Scientist: The target is the polymerase beta nucleotidyltransferase domain-containing protein from Bacteria candidate phyla.

Target sequence: MEKTDIEEKINEIKNRIVREYKPEKIILFGSYAWGEPHKDSDFDFFIIKDTQTPSLKRIEEVDRIFSRREFPMDFLVYTPEQVENRLKIGDLFVKDILTNGKVLYEAGR

Starting minibinder: SARERRVRVAGNKLHEKLLAAVQDDPNSPASKRLKRKARVMVKRAKRVGPPFAELAAAIQALINQ

Backbone model:
């Protein structure tokens, strides 16, 4: 798969999430954002959504937008408050995503 | 290394999903499914070695809930 095809797929996924879920922010992380992806690599998306929905249910809501057979995708969905709290306690994983991830979408920007 | 970064990403993703599930209901079908995956991930993290000992311990603590 060529780089332009990969970028087009990422943009298509991003646009569908924006349209159907209306998140505050979408960040690409993992091998497609900061490494060398291989054929079986997942597209890893970190989504920030201001919601009262429980964490596990948020992932299910995003999953329902897509057929898993079309793209090897993986989603994490945090509220802005959860992101703030994770940064306060020094969570290195969340910090790495926010620092080294590729911001695909941010509402109001 | 690329293998180490892949293990770190996979392990941390699983840790986050397991944490969310256990906080909701540690005995739910979702928690039980994630605990099974987590046991595999702990073994994988231990095989990679010391850089992942803390991550493996954190995941194990959630399995035990």
């Amino acid at each position: 798969m060529e780089k332009t095809d990969i970028e087009e797929k990422i943009n298509e996924i991003k646009n569908r999430i924006v349209r159907e879920y209306k998140p505050e922010k979408i960040i690409l992380f993992g091998s497609y954002a900061w490494g060398e992806p291989h054929k079986d690599s997942d597209f890893d998306f970190f989504i920030i959504k201001d919601t009262q929905t429980p964490s596990l249910k948020r992932i299910e809501e995003v999953d329902r937008i897509f057929s898993r057979r079309e793209f090897p995708m993986d989603f994490l969905v945090y509220t802005p408050e959860q992101v703030e709290n994770r940064l306060k306690i020094g969570d290195l994983f969340v910090k790495d995503i926010l620092t080294n991830g590729k911001v695909l979408y941010e509402a109001g920007r | 290394s690329a293998r180490e970064r892949r293990v770190r990403v996979a392990g941390n993703k699983l840790h986050e999903k397991l944490l969310a599930a256990v906080q909701d209901d540690p005995n739910s079908p979702a928690s039980k499914r994630l605990k099974r995956k987590a046991r595999v991930m702990v073994k994988r993290a231990k095989r990679v070695g010391p850089p992942f000992a803390e991550l493996a311990a954190a995941i194990q603590a959630l399995i035990n809930q």

Colleague: All structures and binding effects here are computed predictions, not measurements.

Scientist: If asparagine 12 to tryptophan goes into the binder, is the complex more or less stable?

Colleague: About equally stable, by prediction, so Asn12 stays. Either side chain lies against the target's Phe93 from the binder's first helix, and the larger ring finds no new partner.

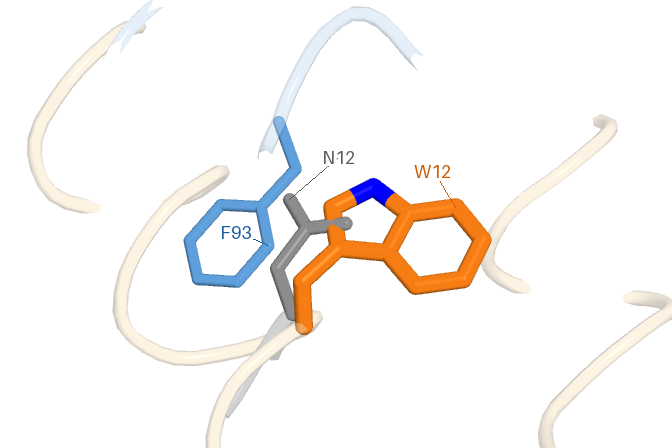
Asparagine 12 to tryptophan beside target Phe93, with the old side chain gray, the new one orange and target residues blue. Dashes in these pictures mark polar contacts in a single prediction; only those that persist from model to model count as bonds in the text.

Scientist: How does glutamate 16 to alanine affect the thermodynamic favourability of binding?

Colleague: It is predicted to go up, making this the working design. Glu16 touches the target's Leu76 and Phe93, hydrogen-bonds to Tyr78 and forms a salt bridge with Arg86, but sits near the like-charged Asp91. Alanine keeps only Leu76, while binder Arg6 gains contact with target His38. Relief from repulsion may outweigh the lost bonds.

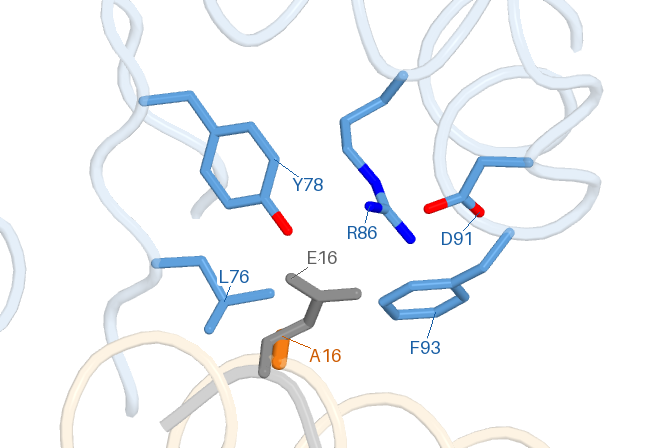
Glutamate 16 to alanine, with target Leu76, Tyr78, Arg86, Asp91 and Phe93.

Scientist: Would an alanine 20 to glycine variant outcompete the working design?

Colleague: Yes, it is expected to, and it carries forward. Ala20, a helical turn further along, rests on the target's Leu56, whereas glycine only grazes Ser55. The contacts don't explain the gain.

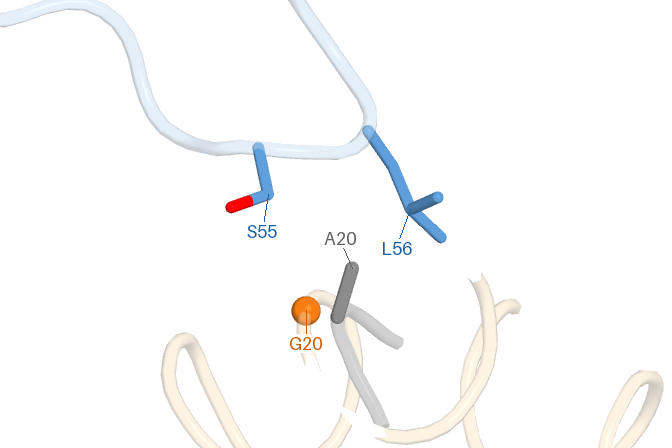
Alanine 20 to glycine, with target Ser55 and Leu56.

Scientist: So if I introduce asparagine 12 to glutamate, does binding go down?

Colleague: No, predicted binding holds steady, and Asn12 remains. Glutamate touches the same target residue, Phe93, and its charge finds no partner.

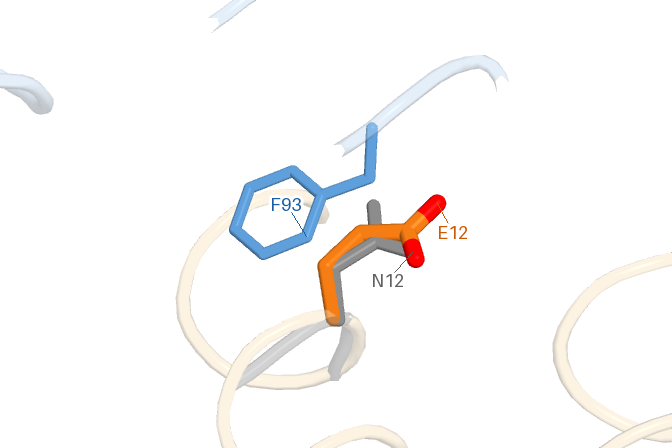
Asparagine 12 to glutamate, with target Phe93.

Scientist: Does asparagine 12 to leucine weaken binding?

Colleague: Yes, greatly, in the prediction. Leucine still meets the target's Phe93, but further down the helix binder Asp24 loses its packing against target Ser55 and its hydrogen bond to the Leu56 backbone. That may be the cost, though the local contacts don't explain why leucine differs from tryptophan and glutamate.

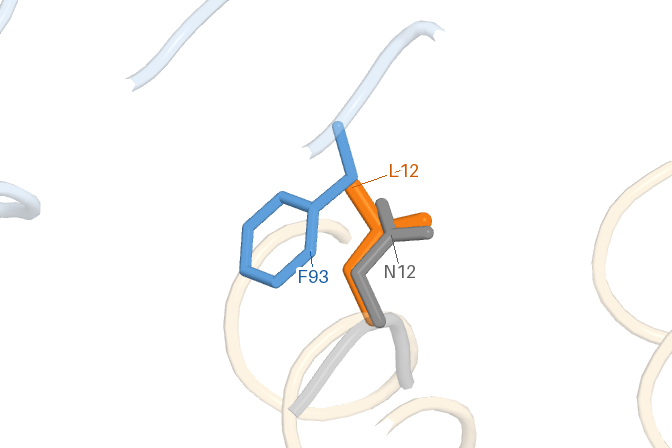
Asparagine 12 to leucine, with target Phe93.

Scientist: With valine 9 to leucine and alanine 21 to glycine together, is the complex more or less stable?

Colleague: More stable, as modelled, and both join the working design. Val9 touches the target's Trp34, while the longer leucine settles against Phe29, Gly30 and Phe93, a largely aromatic patch suited to a hydrophobic side chain. Ala21 leans on target Leu56, which glycine hardly reaches. This trial cannot divide the credit between the mutations.

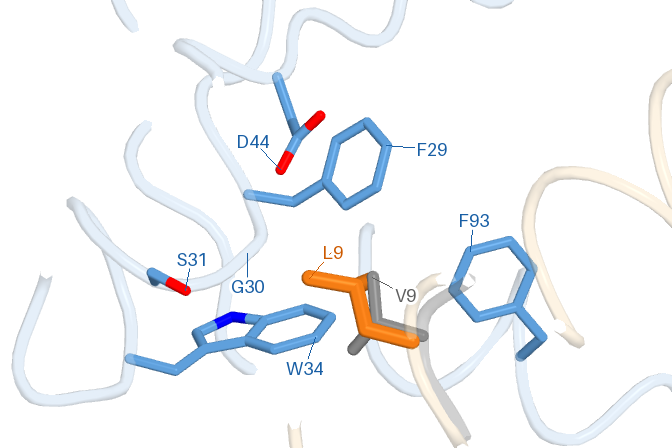
Valine 9 to leucine, with target residues including Phe29, Gly30, Trp34 and Phe93.

Scientist: What does aspartate 24 to glutamate do to the favourability of binding?

Colleague: It falls sharply in the prediction. Asp24 sits against the target's Pro54 and Ser55 and hydrogen-bonds to the backbones of Ser55 and Leu56. Glutamate loses the Leu56 bond, though it adds a bond to the Ser55 side chain and a salt bridge with target Arg58. Binder Ala16 also picks up target Tyr78 and Phe93. The shorter aspartate's fit to the backbone seems to matter more than these additions.

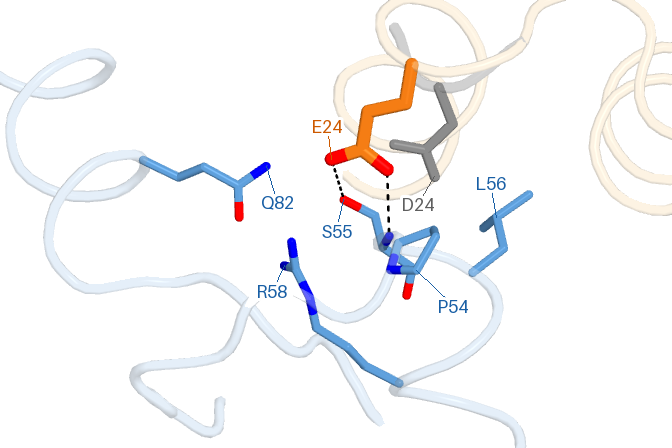
Aspartate 24 to glutamate, with target Pro54, Ser55, Leu56, Arg58 and Gln82.

Scientist: Would a lysine 13 to tyrosine variant beat the working design to the target?

Colleague: No, it is expected to lose by a wide margin. Lys13 forms salt bridges with the target's Asp42, Asp44 and Asp74. Tyrosine extends the packing to target Phe75 and Leu76 and bonds to the Asp74 and Phe75 backbones, but a neutral ring probably cannot replace a positive charge in this acidic cluster. Binder Arg6 and Leu9 also lose target His38 and Gly30, respectively.

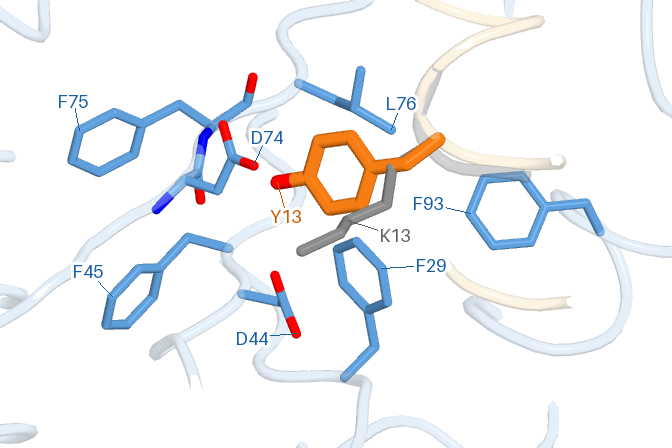
Lysine 13 to tyrosine, with target residues including Phe29, Asp44, Asp74, Phe75 and Leu76.

Scientist: If I introduce phenylalanine 52 to leucine, does binding drop?

Colleague: No, computed binding goes up, and Leu52 is carried forward. This position lies in a binder loop where neither residue makes lasting contact with the target, so the interface offers no explanation.

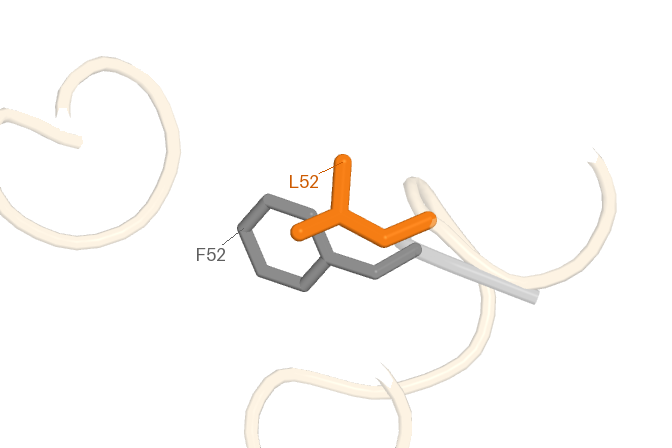
Phenylalanine 52 to leucine, with no target residue near enough to draw.

Scientist: Does leucine 19 to arginine weaken binding?

Colleague: No, predicted binding looks unaffected, and Leu19 stays. On the first helix, leucine lies against the target's Arg86. Arginine keeps that contact and hydrogen-bonds to target Tyr78, but brings two positive charges together, so the effects may cancel.

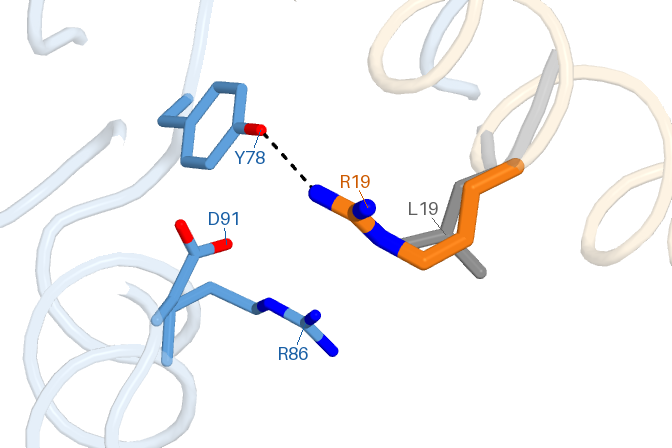
Leucine 19 to arginine, with target Tyr78, Arg86 and Asp91.

Scientist: If leucine 9 to glycine goes in, is the complex more or less stable?

Colleague: Less stable, by prediction. Glycine gives up the packing against the target's Phe29, Gly30 and Phe93. Binder Arg6 also loses target His38, and binder Lys13 its packing against target Asp74. This suggests that the aromatic patch needs a side chain to cover it.

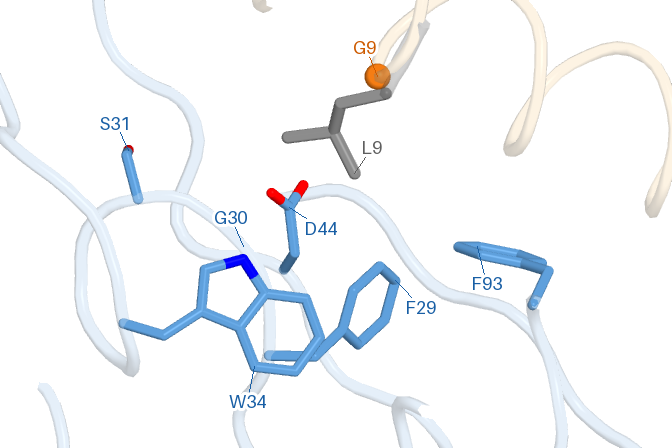
Leucine 9 to glycine, with target residues including Phe29, Gly30 and Phe93.

Scientist: How is the favourability of binding affected by arginine 5 to histidine?

Colleague: It is unaffected in the model, so Arg5 remains. In the starting design this first-helix residue touches the target's Trp34 and pairs with Asp96, but in the working design it has no steady partner, and histidine finds none either.

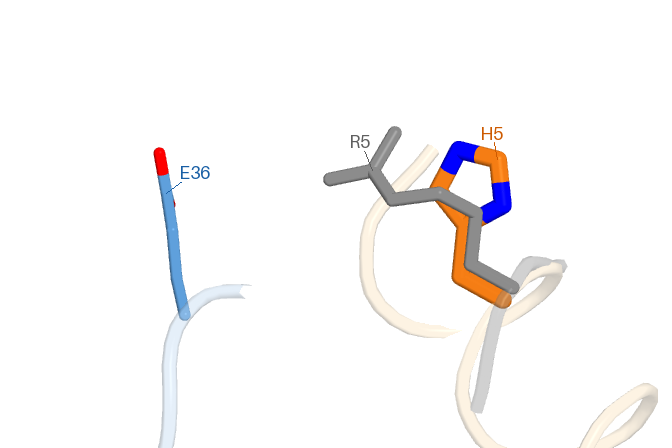
Arginine 5 to histidine, with target Glu36.

Scientist: Would a leucine 19 to glutamate variant outcompete the working design?

Colleague: Plausibly not; they are predicted to be evenly matched, and leucine is kept. Packing against the target's Arg86 gives way to a salt bridge with it. The attraction may only repay the lost packing and the cost of drawing a charge away from water.

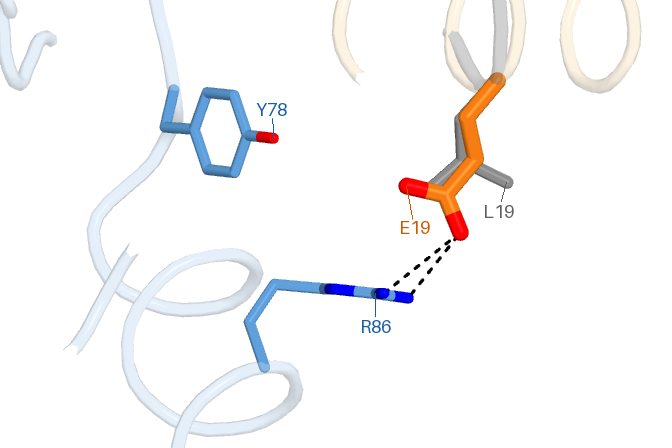
Leucine 19 to glutamate, with target Tyr78 and Arg86.

Scientist: So if I introduce leucine 34 to isoleucine, does binding go down?

Colleague: No, modelled binding holds steady, and Leu34 stays. Both residues reach the target's Leu56 from the binder's second helix, and their similar size and hydrophobicity apparently serve equally well.

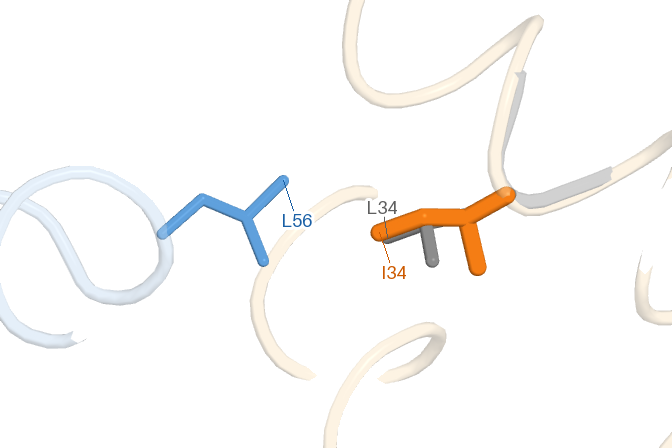
Leucine 34 to isoleucine, with target Leu56.

Scientist: Do leucine 19 to glutamine and aspartate 24 to asparagine together weaken binding?

Colleague: Yes, they are predicted to. Gln19 keeps contact with the target's Arg86 and adds a hydrogen bond to it, and binder Ala16 gains target Tyr78 and Phe93. Asn24, however, retains only target Pro54, losing the backbone bonds to Ser55 and Leu56. Since position 19 tolerates other polar residues, losing the carboxylate at 24 is the likelier cause, but this trial doesn't isolate it.

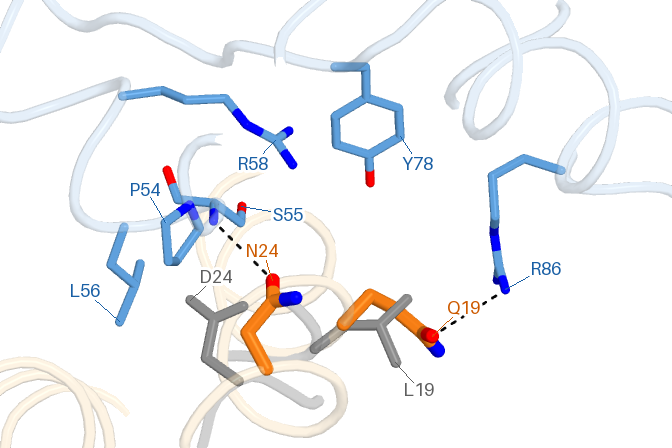
Leucine 19 to glutamine and aspartate 24 to asparagine, with target residues including Pro54, Ser55, Leu56 and Arg86.

Scientist: With glycine 21 to glutamine, is the complex more or less stable?

Colleague: Less stable, as computed, so Gly21 stays. Glutamine presses against the target's Leu56, which glycine merely brushes, while binder Asp24 loses its packing on target Ser55 and its bond to the Leu56 backbone. The added bulk may displace that neighbouring anchor.

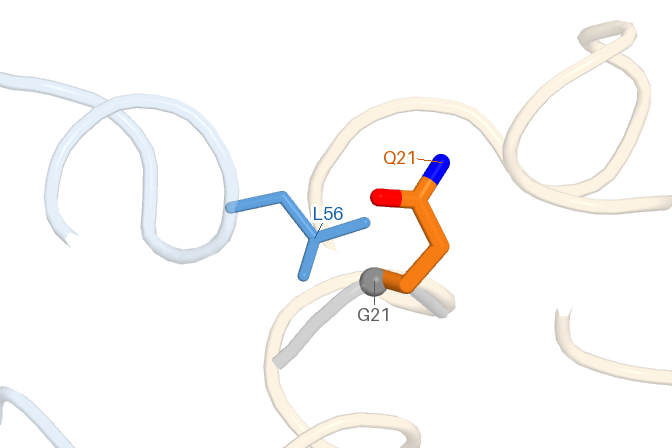
Glycine 21 to glutamine, with target Leu56.

Scientist: Which design comes out best overall?

Colleague: The one combining valine 9 to leucine, glutamate 16 to alanine, alanine 20 to glycine, alanine 21 to glycine and phenylalanine 52 to leucine. It is predicted to bind far better than the start, with a confidently modelled interface.

Its sequence: SARERRVRLAGNKLHAKLLGGVQDDPNSPASKRLKRKARVMVKRAKRVGPPLAELAAAIQALINQ

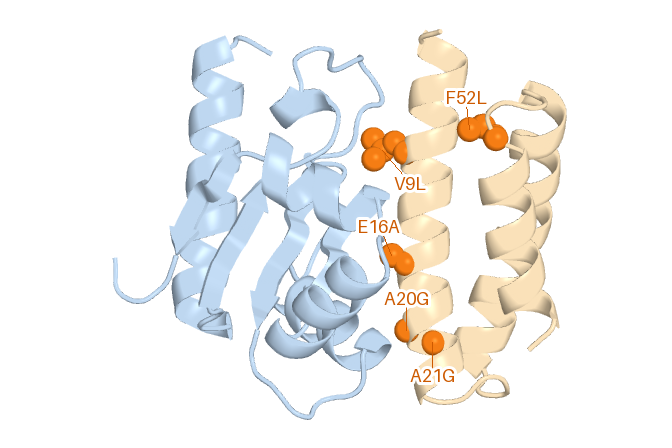
The whole final complex, with the target pale blue, the binder pale orange and side chains that differ from the start as orange spheres.

Scientist: What does this target want from a binder?

Colleague: The predictions favor an interface carried mainly by the binder's first helix. Position 9 needs a hydrophobic side chain such as leucine for the target's Phe29, Gly30 and Phe93. Position 13 needs lysine's positive charge among target Asp42, Asp44 and Asp74, with binder Lys17 also pairing with Asp74. Position 24 needs aspartate for the target's backbone at Ser55 and Leu56.

Small residues are favored at binder positions 16, 20 and 21, as is leucine at 52, for no evident reason. Positions 5, 19 and 34 tolerate the replacements tried, and 12 accepts tryptophan or glutamate but not leucine. The predictions argue against an acid at 16 near target Asp91, a bulky residue at 21, an emptied position 9, and trading away Lys13 or Asp24, even for a residue that makes more contacts.